Q: The target is ferritin from Bacteroidales, with this sequence: MDKRIEYAVNELINAELWSANLYLSLQVYFEEQQLAELASWVNLQSQDNMSRICRMIESIYRSKGSVLIREMKRDAWDWNNTLHALNELIKHEKYMAEQIEILLVLTENVDVAFHAFVREIYLQKRFTSRIFIELLHIFTQEKRWRLPLNIDLNNRENES

The starting design is a 63-residue minibinder: MRDEFLELHKAVQEALAKAGNDKEKIREIKDANDAVFNFIAEEGVTPETLRAGVKKLREKVKR

The two are predicted to dock like this:
Amino acid sequence: MDKRIEYAVNELINAELWSANLYLSLQVYFEEQQLAELASWVNLQSQDNMSRICRMIESIYRSKGSVLIREMKRDAWDWNNTLHALNELIKHEKYMAEQIEILLVLTENVDVAFHAFVREIYLQKRFTSRIFIELLHIFTQEKRWRLPLNIDLNNRENES
Amino acid sequence: MRDEFLELHKAVQEALAKAGNDKEKIREIKDANDAVFNFIAEEGVTPETLRAGVKKLREKVKR
């Protein structure tokens, strides 16, 4: 594996780990606010983070590279209200899509199978970001989080 | 190794579900999760360190 690609994969692994812990904090907050569907959704995102981390670690080991996990610093994730939490989540989804896009560009024309995997997770993040923006619009206008979350949020969009 | 990562995450989720609204327990679970990942960062990522991390997390959250 190219050293620049190995570095970028390790950066994404660490971003994904941080992301999983952010989703755990949001899950707790949404449950406290009695927003069970949002809590369930971030729980699902956290599970997807861990699955992707495992695939990336296996890719590094297959190339006889090294996995470098940095110290996990938990920011003081204090949510003023549900709107604040949702805005921070949207910012986070954009950030993650940007980090995945860096890897997508670096892997273009280098490793067809690995590039396809990166493209899959990039499209997944683009899809979840779009869903979250729609949920924010619904929340700000109607305060009806109990209905829209049974829409297919588990990445049923085309993954190929 | 995939199984060990997923088991670690599952342990956190199960503990959070059992804690319900117990804010002190929730804090303990999040602190235990952070400590486990810092342990893995210091020791390196291997099936052995991940299994040790799962064991550490489950022991801390059983109380």

A: Every structure and every shift in binding described here is a prediction, not a measurement.

Q: What does Q13Y do to the binder?

A: It gives a predicted loss. A glutamine in the binder's first helix becomes a larger, aromatic tyrosine. Neither version can be placed reliably on the target, so contacts offer no explanation. The starting sequence remains the working design.

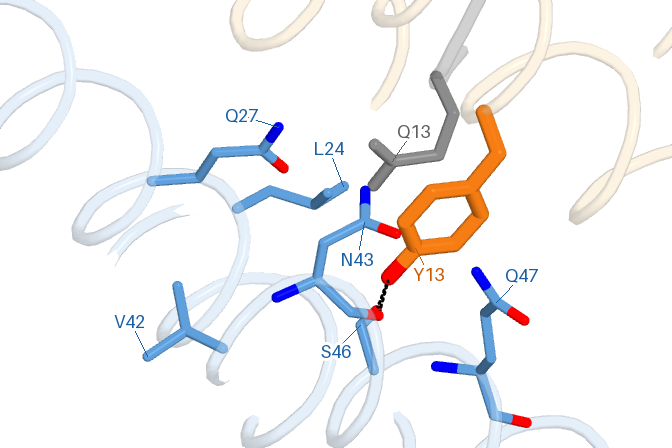
Q13Y is shown with the old side chain gray, the new one orange and target residues blue, including Leu24, Gln27, Asn43 and Gln47. Only one of the repeated predictions is pictured each time, with dashes for its possible hydrogen bonds; a bond that most other predictions lack is treated as absent in the text.

Q: How about A41M?

A: This is also a predicted loss. The methyl group of Ala41, in the binder's second helix, gives way to a long, flexible side chain. The binding position stays uncertain, leaving the cause unknown, and the change is dropped.

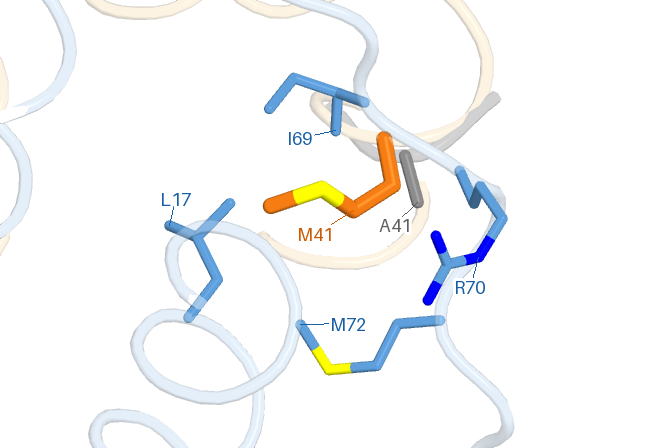
A41M is shown near target Leu17, Ile69, Arg70 and Met72, with the old binder laid onto the new pose.

Q: And F5L?

A: Predicted binding is about the same. Leucine keeps this first-helix position hydrophobic while removing the ring, but there is still no trustworthy arrangement to read contacts from. The binder keeps Phe5.

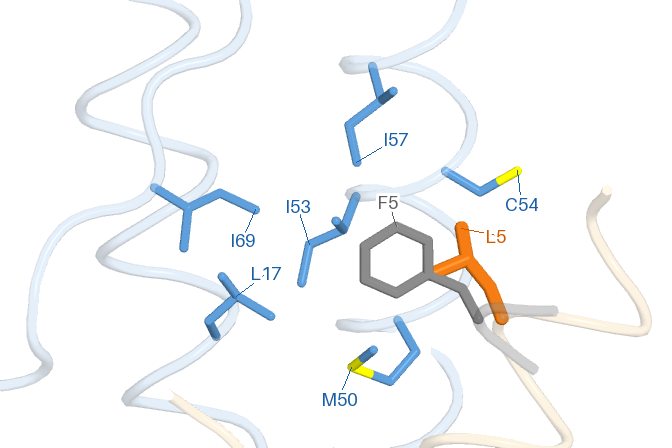
F5L is shown among target Leu17, Met50, Ile53, Cys54 and Ile57.

Q: What happens with V45A?

A: The prediction is essentially unchanged. The change trims a branched side chain in a binder loop to a methyl group, and neither version docks convincingly. Valine stays.

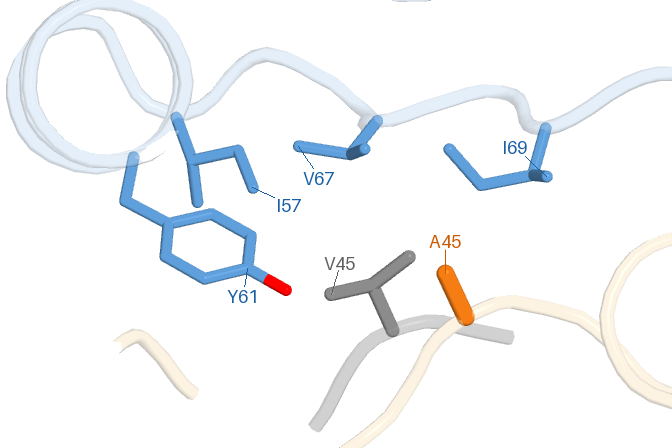
V45A is shown beside target Ile57, Tyr61, Val67 and Ile69.

Q: What about E42R?

A: It brings a predicted gain, and this mutant becomes the working design. With the charge reversed at this second-helix position, the binder now has a credible placement on the target. Its Arg42 makes no consistent target contact at this stage, so no direct interaction explains the gain. A more suitable charge balance is one possibility.

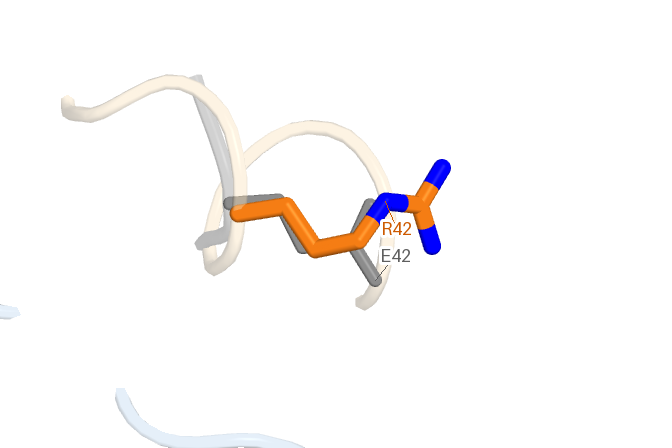
E42R is shown with no target residue close enough to be drawn.

Q: How does F37S compare with that design?

A: The result is a large predicted loss. Phe37, in the binder's second helix, rests against target Leu17 and Met72, whereas with serine the whole placement becomes uncertain again. A small polar side chain probably cannot cover this hydrophobic patch, which suggests that the ring is an anchor. It is retained.

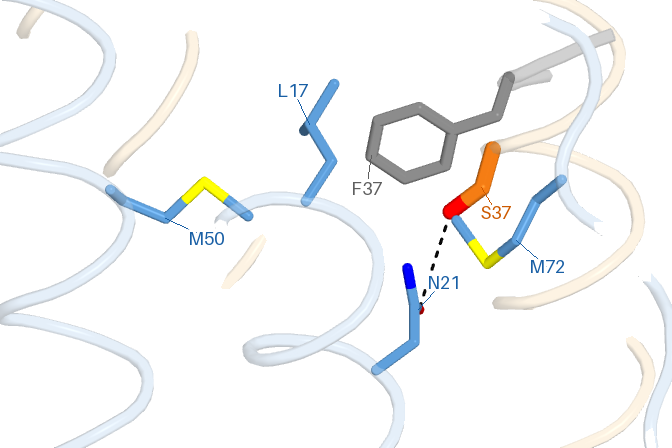
F37S is shown with target Leu17, Asn21, Met50 and Met72.

Q: What does A41M do now that the binder carries Arg42?

A: Here the predicted loss is large. Binder Ala41 sits against target Arg70, and the methionine mutant has no dependable binding position. The helix may approach the target's loop too closely to fit a long side chain, which would also agree with the earlier loss from this change. Alanine stays.

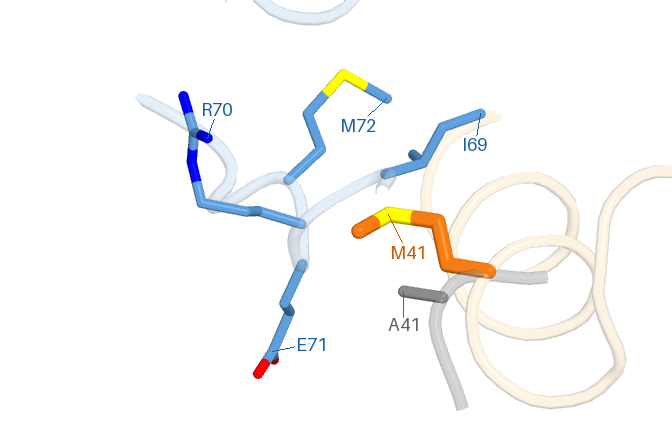
A41M is shown alongside target Ile69, Arg70, Glu71 and Met72.

Q: And D3I?

A: A loss is predicted, so the change is left out. Asp3, in the binder's first helix, only grazes target Cys54, and isoleucine finds no lasting partner. The mutant probably trades a well-solvated charge for hydrophobic surface that the target does not bury.

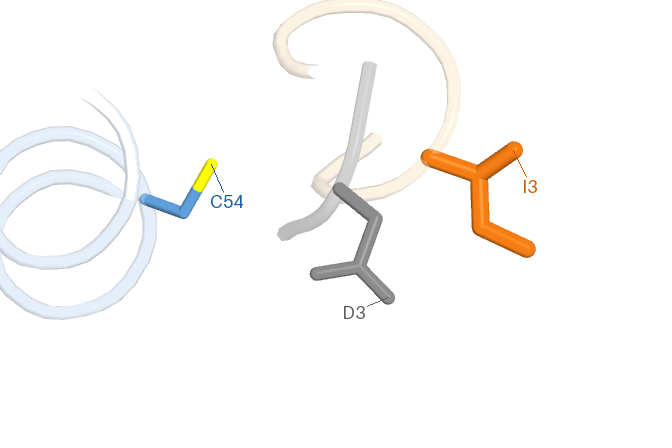
D3I is shown near target Cys54.

Q: How does M1I fare?

A: It comes out as a predicted loss. Met1, at the binder's amino terminus, has no persistent contact with the target, while isoleucine lies against target Ile57 and Tyr61. That looks chemically reasonable, so the contacts do not explain the result. The working design keeps methionine.

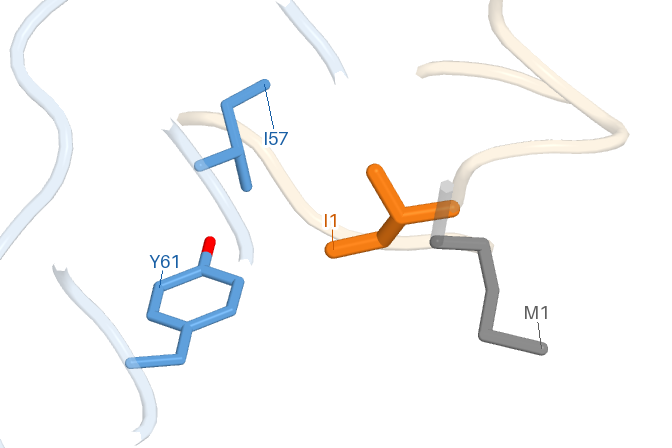
M1I is shown with target Ile57 and Tyr61.

Q: What comes of V45L?

A: A large predicted gain, and the change joins E42R in the working design. In the binder's loop, Val45 touches target Val67 and Ile69, and its backbone hydrogen-bonds to target Tyr61. Leucine keeps the hydrophobic contacts without that bond, and binder Ala41 now also meets target Glu71. The longer side chain may fill the nonpolar patch better and let the neighboring helix settle against the target's loop.

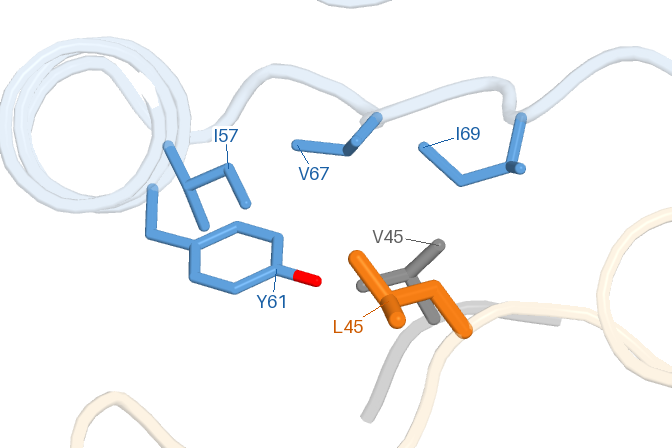
V45L is shown among target Ile57, Tyr61, Val67 and Ile69.

Q: What about D34L?

A: This yields a predicted gain and is carried forward too. Asp34, in the binder's second helix, forms a salt bridge with target Arg74. Leucine gives that up but still lies against the arginine and also reaches target Met72. Nonpolar contact may be worth more here than the charge pair.

The binder's first helix adjusts as well, which may contribute. Its His9 gains a hydrogen bond to target Asn43 and contact with Gln47, its Phe5 exchanges target Leu17 and Ile57 for Cys54, and its Leu6 leaves target Met50.

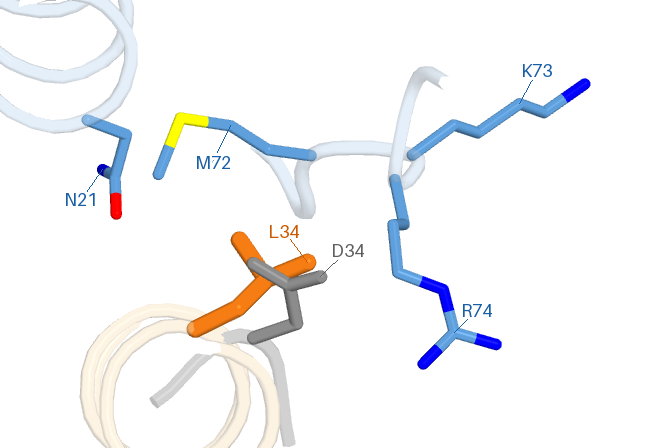
D34L is shown with target Asn21, Met72, Lys73 and Arg74.

Q: What is the effect of F37W?

A: Predicted binding holds about level. Binder Phe37 now touches target Leu17, Asn21, Met50 and Met72, of which tryptophan retains Leu17 and Met72. Elsewhere, binder Met1, Phe5 and Leu6 gain hydrophobic contacts, while binder His9 and Gln13 lose their hydrogen bonds to target Asn43 and Gln27. Set beside the serine result, this suggests that either large aromatic can cover the patch. Phenylalanine remains.

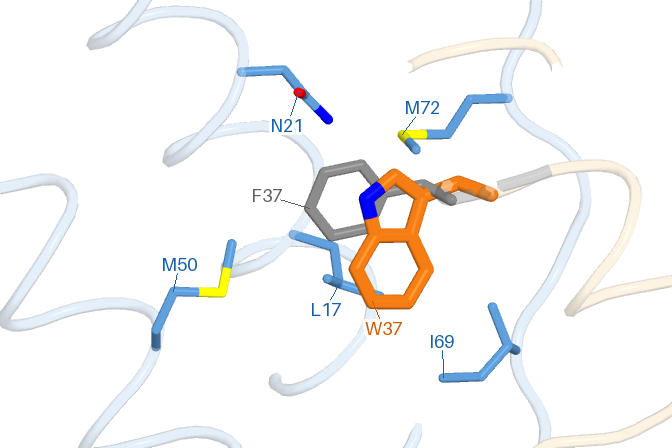
F37W is shown among target Leu17, Asn21, Met50, Ile69 and Met72.

Q: And H9Y?

A: That mutant shows a predicted loss. Like His9 in the binder's first helix, tyrosine hydrogen-bonds to target Asn43 and touches Gln47. It adds a hydrogen bond to target Gln47 and contact with Ser46, but the salt bridge between binder Lys23 and target Glu32 disappears. The larger ring may shift the binder at a cost that outweighs its local additions. Histidine is kept.

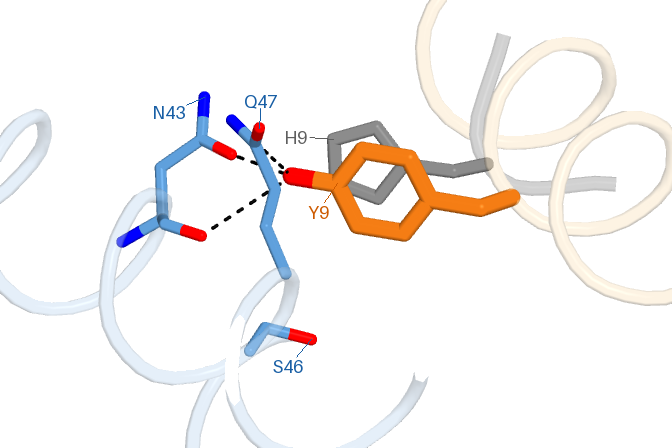
H9Y is shown beside target Asn43, Ser46 and Gln47.

Q: How does L34Q turn out?

A: It leads to a predicted loss. Glutamine still touches target Arg74, but replaces leucine's packing against target Met72 with a hydrogen bond to that residue's backbone. Contacts along the binder's first helix also rearrange. With both aspartate and glutamine behind leucine, this site appears to prefer a nonpolar side chain, and the binder keeps Leu34.

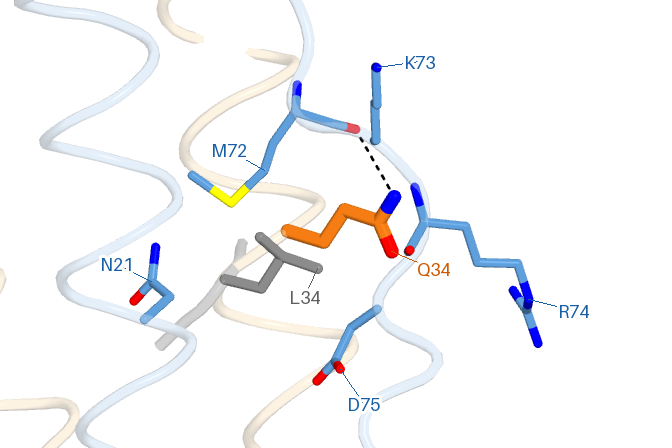
L34Q is shown with target Asn21, Met72, Lys73, Arg74 and Asp75.

Q: What does N38W do?

A: The prediction is a loss. Asn38, in the binder's second helix, touches target Glu71 and hydrogen-bonds to the backbone of target Met72, and tryptophan does the same. Binder Phe5 and Ile40 pick up target Leu17 and Ile69, respectively, but binder Arg42 loses the salt bridge it makes with target Glu71 in the working design. The bulky ring may disturb that pairing, and the change is set aside.

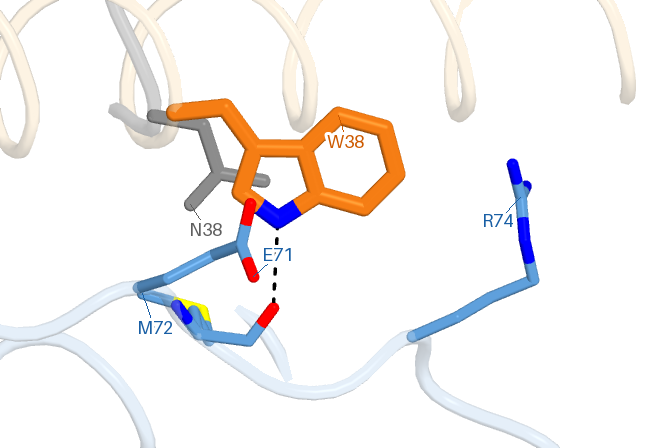
N38W is shown near target Glu71, Met72 and Arg74.

Q: How about L45F?

A: It produces a predicted loss, so leucine stays. In the working design, binder Leu45 now lies against target Ile57 and Ile69, and phenylalanine adds target Val67. Binder His9 and Gln13 lose their hydrogen bonds, though that also happens in the neutral F37W mutant. Shape is a plausible explanation: leucine may reach farther than valine or alanine while fitting more easily than a rigid ring.

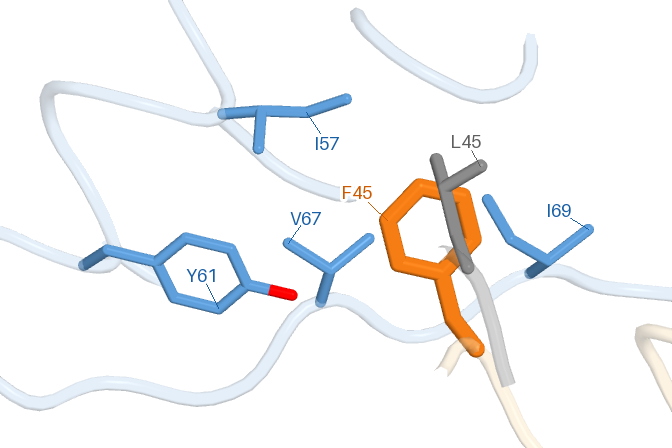
L45F is shown among target Ile57, Tyr61, Val67 and Ile69.

Q: And K30R?

A: A large loss is predicted, and the change is not kept. Lys30, in the binder's second helix, rests on target Val28. Arginine instead contacts target Leu24 and Ser25, hydrogen-bonding to the serine. Binder Leu16 also loses target Val28, and the hydrogen bonds from binder His9 and Gln13 disappear. Since the charge is unchanged, the cost may come from the larger head group moving to a new site and leaving Val28 less covered.

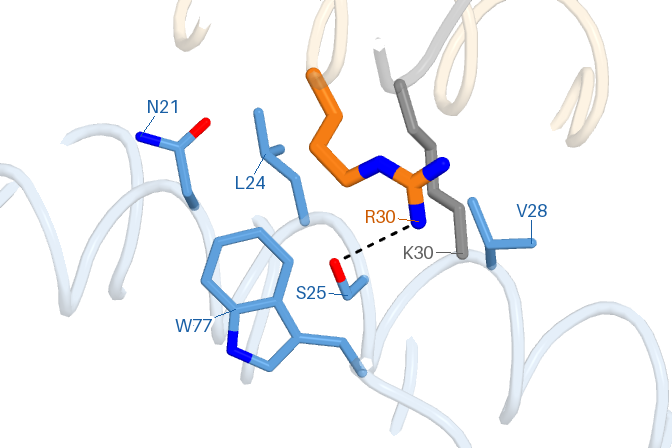
K30R is shown with target Asn21, Leu24, Ser25, Val28 and Trp77.

Q: Which design is best overall?

A: The E42R/D34L/V45L mutant, which has a large predicted gain over the start and a confidently modelled interface. Its sequence is: MRDEFLELHKAVQEALAKAGNDKEKIREIKDANLAVFNFIAREGLTPETLRAGVKKLREKVKR

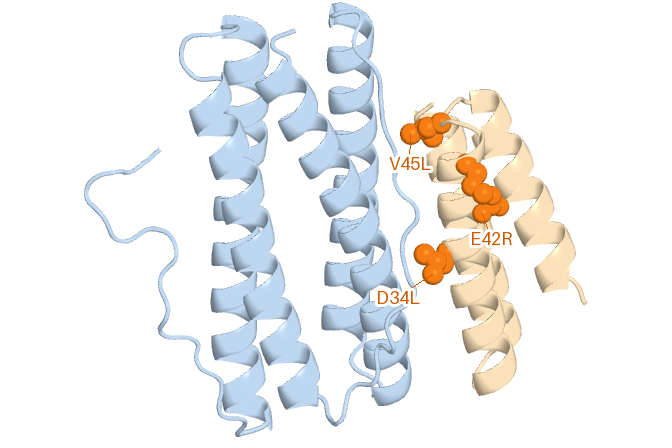
The whole final complex is shown with the target pale blue, the binder pale orange and the side chains of E42R/D34L/V45L as orange spheres.

Q: What does this target want from a binder?

A: The predictions favor well-fitted hydrophobic side chains along the binder's second helix and the loop after it. That means an aromatic at 37 over target Leu17 and Met72, leucine at 34 against target Met72 and Arg74, and leucine at 45 beside target Ile57 and Ile69. At binder position 41, close to the target's loop, small alanine is favored over methionine. At 42, arginine is favored over glutamate and pairs with target Glu71 in the final model.

Around that core, the predictions favor keeping binder Lys30 on target Val28, binder His9 bonded to target Asn43, and binder Asn38 bonded to the backbone of target Met72. Binder Phe5 covers target Met50, Ile53 and Cys54, while binder Lys23 and Asp31 form salt bridges with target Glu32 and Arg74, though no mutant isolates the value of these contacts.

The changes to avoid are a small polar residue at binder position 37, polar ones at 34, isoleucine at 1 or 3, and extra bulk at 9, 30, 38 or 41, or beyond leucine at 45. Several mutants add local contacts and still lose predicted binding, so the predictions favor side chains that fit their own site while preserving the rest of the interface.